# Designing a Minibinder Against the BrnA Antitoxin

The target is BrnA from Celeribacter, the antitoxin of a type II toxin-antitoxin system.

Target sequence: MRRLTKTQRLAQERLQRHAEALGRLDTFDWDVAQIVPEAWATLEQDLDVTEKKMKVTLRLDESVAKFFRAQGPGYQARINHVLGTYAQMKIAEVAVTERKVEALVRARKAGLSEEEQMAAWREAE

The starting binder has 94 residues and three helices: MLEEMTEEEVEELVKELREAGEEIMRFYLRNPNPESEAELEELERLREKIMSVVLKVLQKAAQSRVSPKKLVELLRGILSVLRIEKVMKKVVKL

Predicted starting complex, target first:
Amino acid sequence: MRRLTKTQRLAQERLQRHAEALGRLDTFDWDVAQIVPEAWATLEQDLDVTEKKMKVTLRLDESVAKFFRAQGPGYQARINHVLGTYAQMKIAEVAVTERKVEALVRARKAGLSEEEQMAAWREAE
Amino acid sequence: MLEEMTEEEVEELVKELREAGEEIMRFYLRNPNPESEAELEELERLREKIMSVVLKVLQKAAQSRVSPKKLVELLRGILSVLRIEKVMKKVVKL
Repeated sequence: MRRLTKTQRLAQERLQRHAEALGRLDTFDWDVAQIVPEAWATLEQDLDVTEKKMKVTLRLDESVAKFFRAQGPGYQARINHVLGTYAQMKIAEVAVTERKVEALVRARKAGLSEEEQMAAWREAE
Repeated sequence: MLEEMTEEEVEELVKELREAGEEIMRFYLRNPNPESEAELEELERLREKIMSVVLKVLQKAAQSRVSPKKLVELLRGILSVLRIEKVMKKVVKL
């Protein structure tokens, strides 16, 4: 019989709260052109190019800050990679959503059935 | 010791996320401007179902060894379903 430890239970509860907050704070529509930074469209063809950094001041939950700092030197770069991973996953998801919305709207305006509308959504990528 | 999550497990979890999202999509296609008590109760039920599936996926990922590629697939599925209601609210008014 597998039982979650106290730490595991608390971690799952905190994951839930973060996931819910991300959903509530998501202000992006499906217009991918509005969310892609211009720098990424023109960033390097060369794998050796390191993007210029901009200093930003953030207020993090104390436990989150301690989590990253405890991993030792380079913690700011680790934070940046976590944020970059999320941003790239978000851009990819918005891009897929943009195509799916176009297909769904077209099917609705054509007067297609609900099942045909859902099929248009599923098949668009 | 954690076992590695298989491609089949990832595919099934992504399917559950997609199916939960499609239920709320169908709701909005049928009810573009939900206002009645019955409509709002059903909408809340669908929101709870979405969160239940999201939590199931997160829990299974936390109990498994998940490759970076598989983790990205699961996270994209979660992000998609969490925004689907907002997307549909706008789509049905176009």

The target site comprises an early helix (Q12 to L25), the following loop (D26 to W30), and a helical region from Y86 to R122. All structures and binding changes here are computational predictions, not observations.

## Trial 1: E22D/Q59Y/L79A/S80N

Binder E22 contacts target M118 and R122, Q59 grazes L4 and Q12, L79 rests against Y86, and S80 hydrogen-bonds to E93. Predicted binding is weaker, so the starting design remains the current lead. D22 keeps the R122 salt bridge and Y59 meets Q12, but A79 loses contact and N80 only brushes E93. These losses may outweigh the gain.

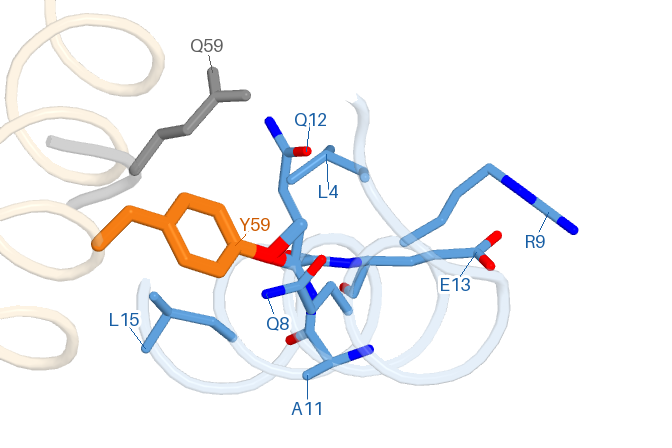
Q59Y near target L4 and Q12, with the old side chain gray, the new one orange and target residues blue. Only one of the repeated predictions is pictured each time, with dashes for its possible hydrogen bonds; the text goes by what most predictions agree on, which may be fewer bonds.

## Trial 2: R76P

Binder R76 lies against target M89. The mutation is predicted to improve binding and enters the current lead. Proline makes little contact itself, but binder L79 now reaches target K90 and E93. Although proline usually disrupts helices, here it may adjust helix 3 so that its neighbors fit more closely.

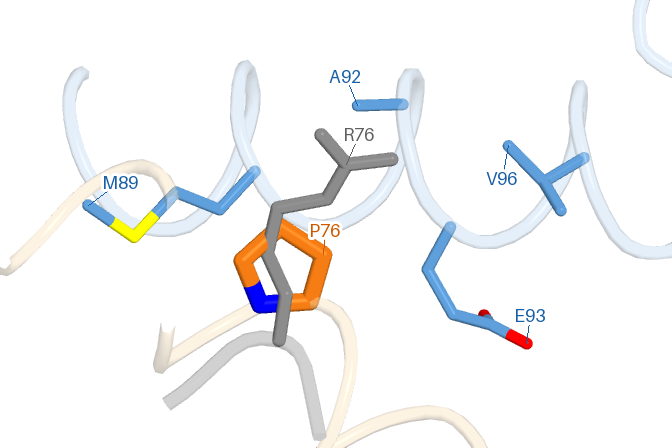
R76P beside target M89 and E93.

## Trial 3: P76W/L82F

Binder P76 skims target M89 and E93, while L82 touches A19. The pair is predicted to be deleterious and is dropped. W76 covers M89, A92, E93 and V96, and F82 adds G23, yet binder L79 loses K90 and E93. The added bulk may hold the helix away from the target.

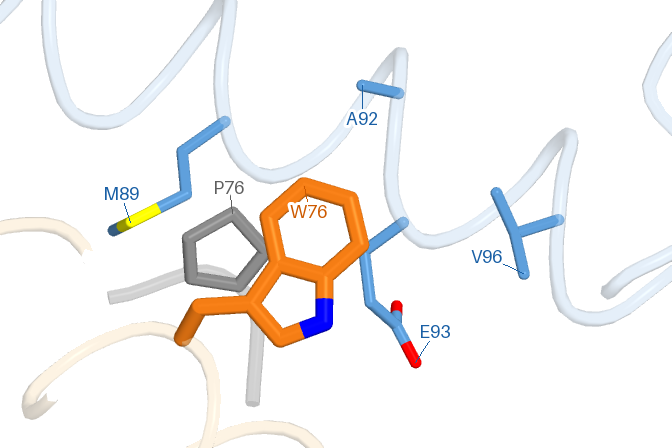
P76W with target M89, A92, E93 and V96.

## Trial 4: R83M

Binder R83 contacts target D26, forms a salt bridge with E93, and hydrogen-bonds to the backbone of F28 and D29. Predicted affinity is lower with methionine, so arginine stays. M83 touches F28, E93 and T97 without those polar bonds. This acidic pocket apparently rewards arginine despite the nearby positive charge of target K90.

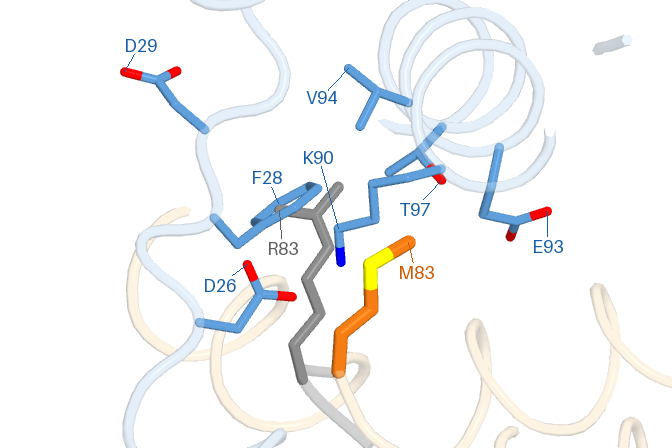
R83M among target D26, F28, D29 and E93.

## Trial 5: L55V/E73I/L75F/I84F

Binder L55 touches target Q16, L75 touches M89 and I84 touches W121, while E73 has no lasting partner. The variant outperforms the current lead in silico and replaces it. Each position keeps its partners, and binder M25 gains target L104 while R83 gains F28. Phenylalanine plausibly suits the methionine and tryptophan surfaces, but no single mutation can be credited.

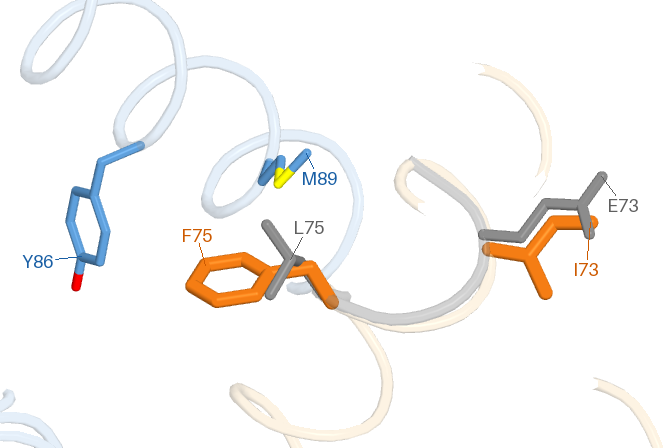
L75F and E73I with target Y86 and M89.

## Trial 6: P76K

Binder P76 now sits against target M89 and E93. Predicted binding is much weaker, and proline is retained. K76 touches only M89, forming no salt bridge with E93, and binder L71 and L79 lose target M89 and K90, respectively. This supports the idea that proline helps position its neighbors.

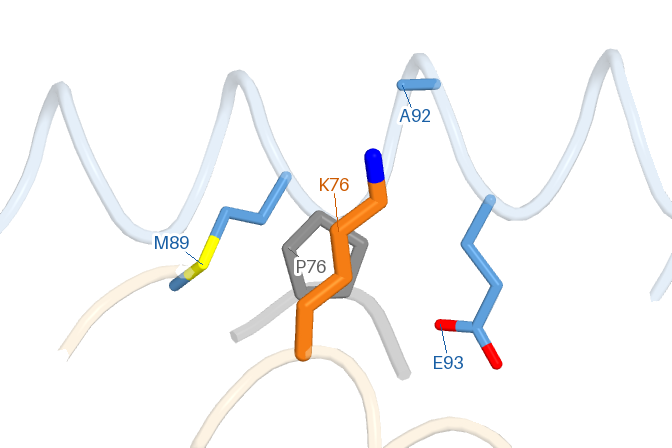
P76K near target M89, A92 and E93.

## Trial 7: M25Y/L79Q/S80L/K86T

Binder M25 contacts target L104, M118 and W121, L79 spans Y86, M89, K90 and E93, and S80 meets E93. Binder K86 hydrogen-bonds to the backbone of G23, R24 and D26. The set is predicted to impair binding severely and is discarded. Y25 and Q79 gain hydrogen bonds but lose W121 and Y86, respectively. L80 extends to T97 and K100, while T86 reaches nothing. The new interactions probably cannot repay the lost aromatic contacts and backbone bonds.

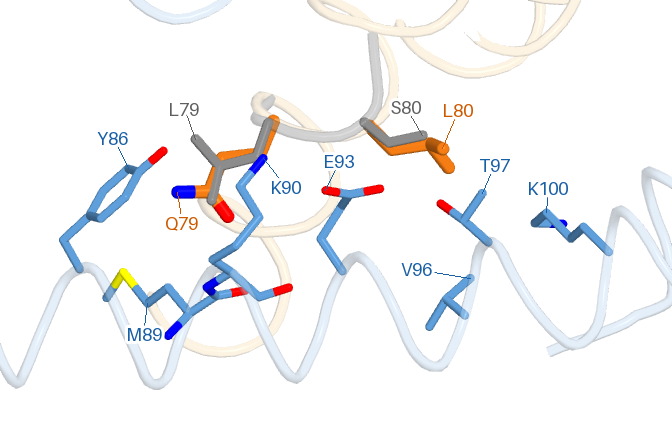
L79Q and S80L near target Y86, K90, E93 and T97.

## Trial 8: V54K

Binder V54 makes no consistent contact with the target. The mutant underperforms badly in silico and is set aside. K54 finds no partner either, and neighboring V55 loses target Q16. The contacts hardly explain so large an effect, though lysine may disturb the binder's own packing.

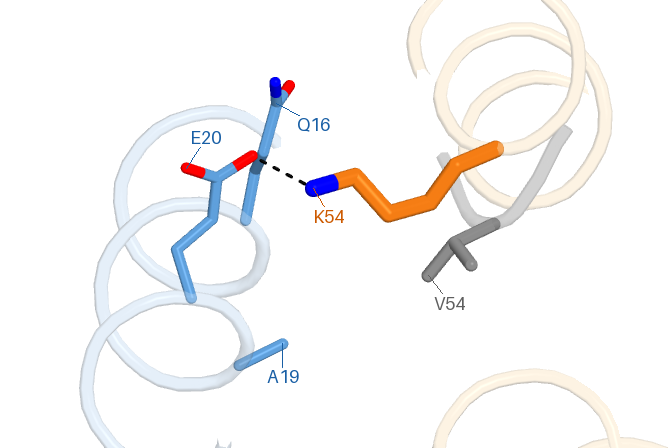
V54K with target Q16, A19 and E20.

## Trial 9: S80A/V81A

Binder S80 lies against target E93, and V81 does not engage the target. Predicted affinity is higher, making this the current lead. A80 keeps E93, A81 remains out of contact, and binder M88 gains target W121. Alanine is small and favors helices, so the pair may steady helix 3.

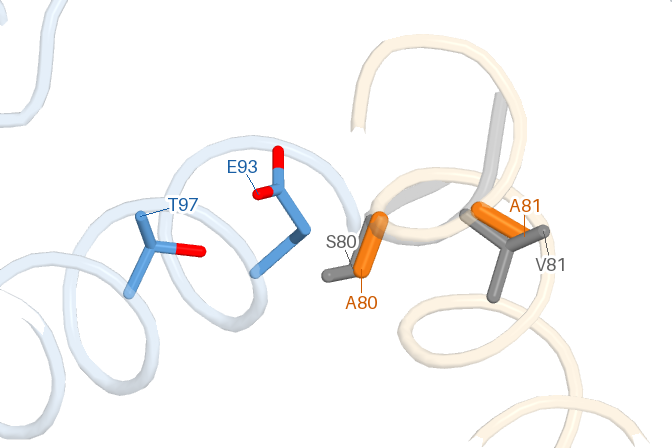
S80A and V81A near target E93 and T97.

## Trial 10: R83H/K86H

Binder R83 forms salt bridges with target D26 and E93, and both R83 and K86 hydrogen-bond to the target backbone. The change is predicted to be strongly deleterious and is not kept. H83 bonds to K90 and E93 instead of the loop, and H86 loses contact. Shorter and mostly uncharged, histidine seems a poor substitute for these long, basic side chains.

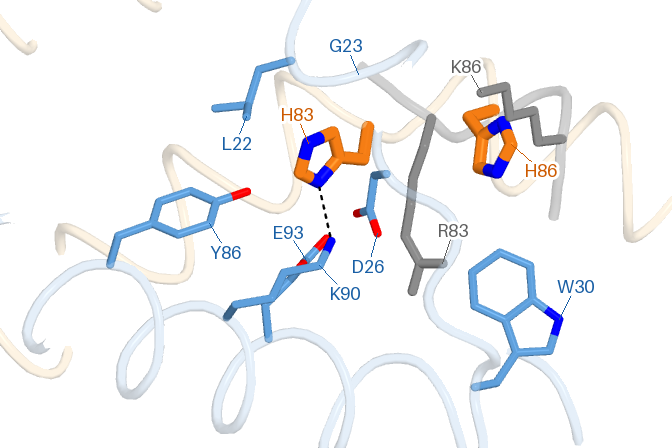
R83H and K86H with target G23, D26, K90 and E93.

## Trial 11: R30K

Binder R30 forms a salt bridge with target E114. The mutation is predicted to be neutral, and the current lead stands. K30 still touches E114 without the bridge, suggesting that this charge pair contributes little.

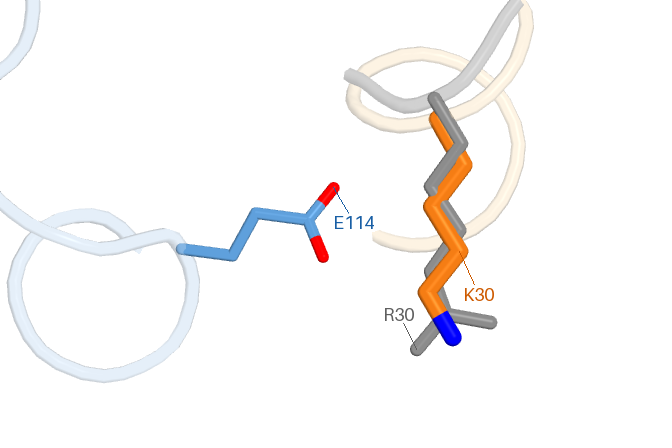
R30K beside target E114.

## Trial 12: P76K/F84W

Binder P76 contacts target M89 and E93, and F84 contacts W121. Predicted affinity is far lower, so neither mutation is kept. W84 still meets W121, but K76 lacks the E93 contact and binder L79 loses M89 and K90. Given trial 6, P76K could account for the decline, leaving the effect of tryptophan uncertain.

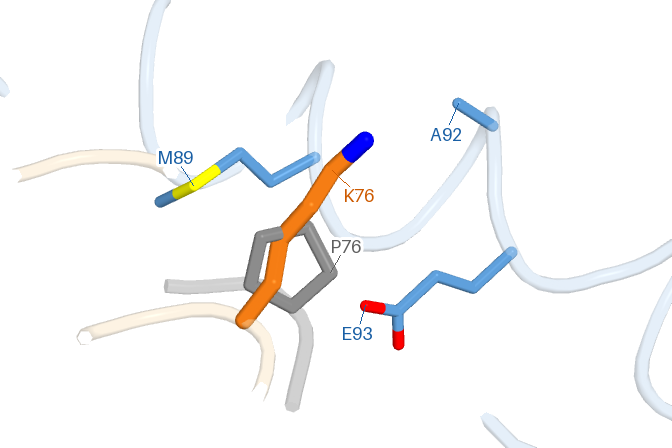
P76K with target M89, A92 and E93.

## Trial 13: L2I/L71F/K86S/L94A

Binder L2 grazes target R2, L94 grazes W30 and V105, L71 touches M89, and K86 bonds to the backbone of G23, R24 and D26. This variant underperforms in silico and is dropped. F71 keeps M89, while I2, S86 and A94 have no stable contacts. Losing the lysine's hydrogen bonds is a likely cause, though it is not isolated.

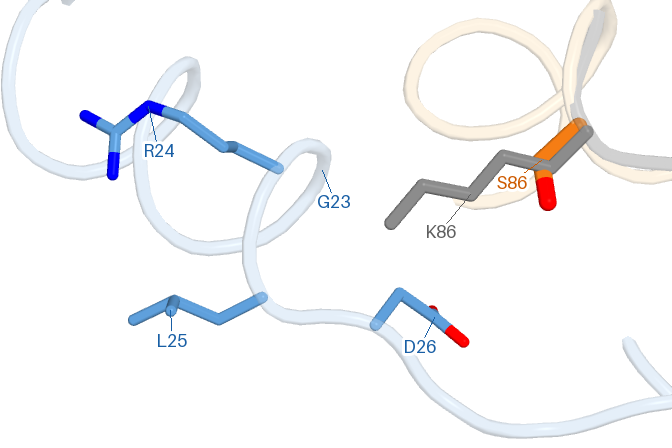
K86S beside target G23, R24, L25 and D26.

## Trial 14: L29E/V55I

Binder L29 leans on target R108, and V55 on Q16. Predicted binding is much weaker, and the current lead is unchanged. The variant cannot be placed reliably on the target, so its contacts are unknown. Glutamate might pair with R108, but it also brings a negative charge near target E114 and removes a hydrophobic side chain.

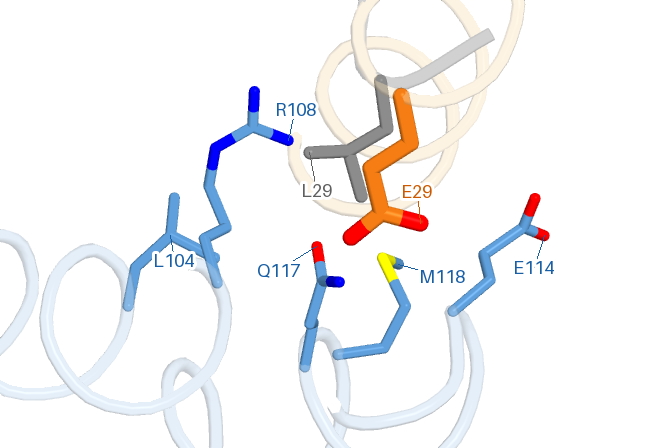
L29E, overlaid on the earlier design's pose, near target R108 and E114.

## Trial 15: R26Y

Binder R26 touches target E114 and M118 and forms salt bridges with E114 and E115. Predicted affinity is essentially unchanged, so arginine stays. Y26 keeps contact with E114 and M118 and hydrogen-bonds to R122. Either this compensates for the salt bridges or they matter little.

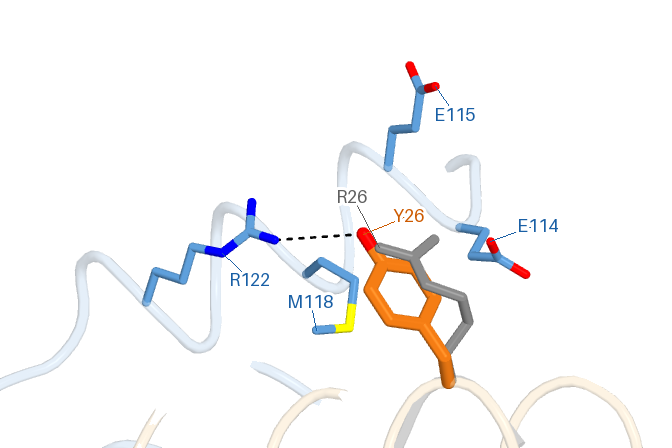
R26Y among target E114, E115, M118 and R122.

## Trial 16: M25E/K90F

Binder M25 nestles among target L104, M118 and W121, while binder K90 touches W30 and forms a salt bridge with D29. The pair is predicted to impair binding greatly and is rejected. No trustworthy binding arrangement emerges. Placing a charge in a hydrophobic patch and removing the partner of D29 are both plausible causes.

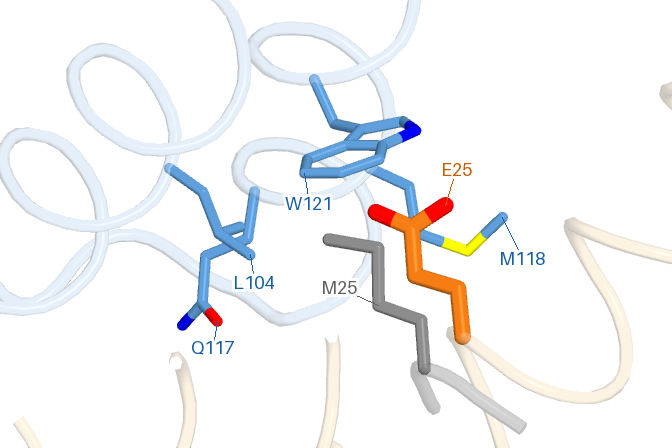
M25E with target L104, Q117, M118 and W121.

## Trial 17: P76Y/L82V

Binder P76 rests on target M89 and E93, and L82 on A19. Predicted binding is far weaker, and both mutations are discarded. Y76 keeps the proline's partners, but V82 scarcely reaches A19, and binder L79 loses M89 and K90. As with the other replacements of P76, the neighboring fit appears to suffer.

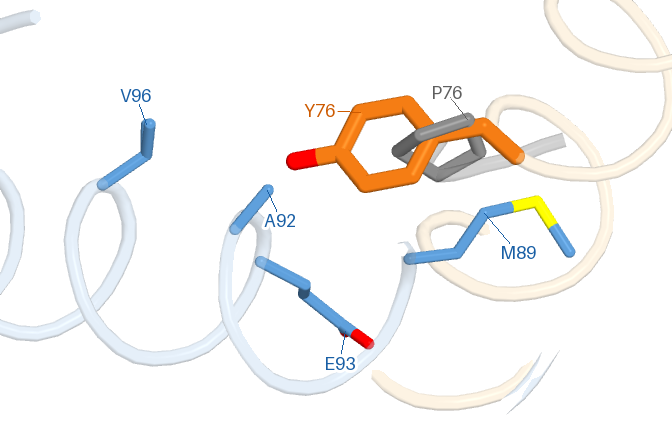
P76Y near target M89, A92, E93 and V96.

## Trial 18: R26T

Binder R26 contacts target M118 and pairs with E114 and E115. Threonine is predicted to be neutral and is not adopted. T26 only brushes E114 and M118. With little new to compensate, the lost salt bridges appear dispensable.

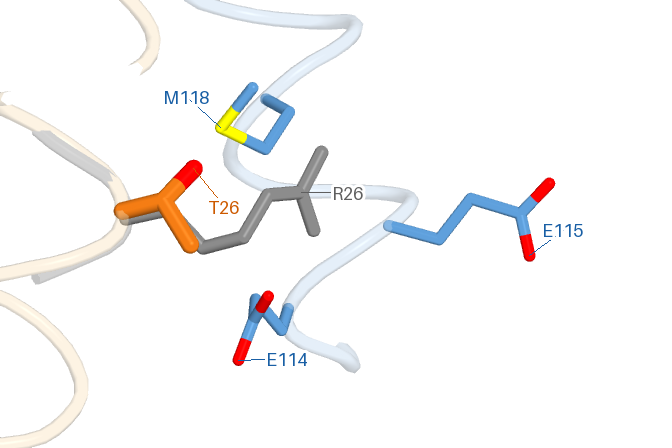
R26T with target E114, E115 and M118.

## The final design

The best design comes from trial 9 and carries L55V/E73I/L75F/R76P/S80A/V81A/I84F. Its predicted binding is much stronger than that of the starting design, and its interface is modelled with confidence.

Final sequence: MLEEMTEEEVEELVKELREAGEEIMRFYLRNPNPESEAELEELERLREKIMSVVVKVLQKAAQSRVSPKKLVILFPGILAALRFEKVMKKVVKL

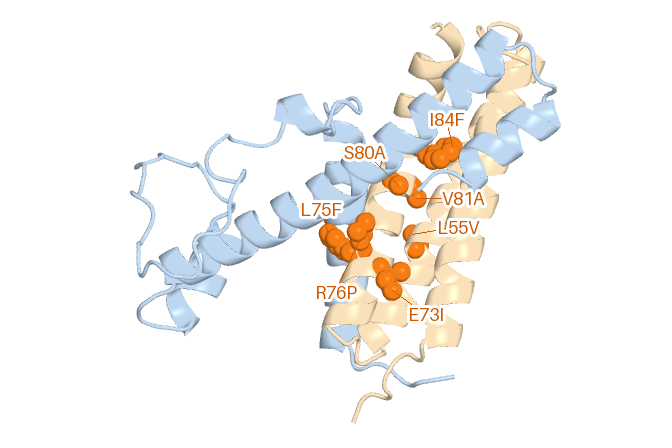
The final complex, with the target pale blue, the binder pale orange and side chains that differ from the start as orange spheres.

## What this target wants

The predictions favor long, basic side chains on binder helix 3 facing the target's acidic loop. R83 has the most direct support. K86, which bonds to the target backbone, and K90, which pairs with D29, change only alongside other residues, but each such variant fares worse.

The favored design surrounds these charges with nonpolar contacts. Binder F75 and L79 cover the target surface around M89, M25, F84 and M88 meet W121, and V87 and V91 meet W30. Proline is preferred at binder position 76, and the alanine pair at 80 and 81. The salt bridges from binder positions 26 and 30 appear optional.

The predictions argue against lysine at binder positions 54 and 76 and, less directly, against aromatics at 76, glutamate at 25 or 29, and shortening L79 or K86. Extra contacts do not seem to help when they cost neighboring residues their fit.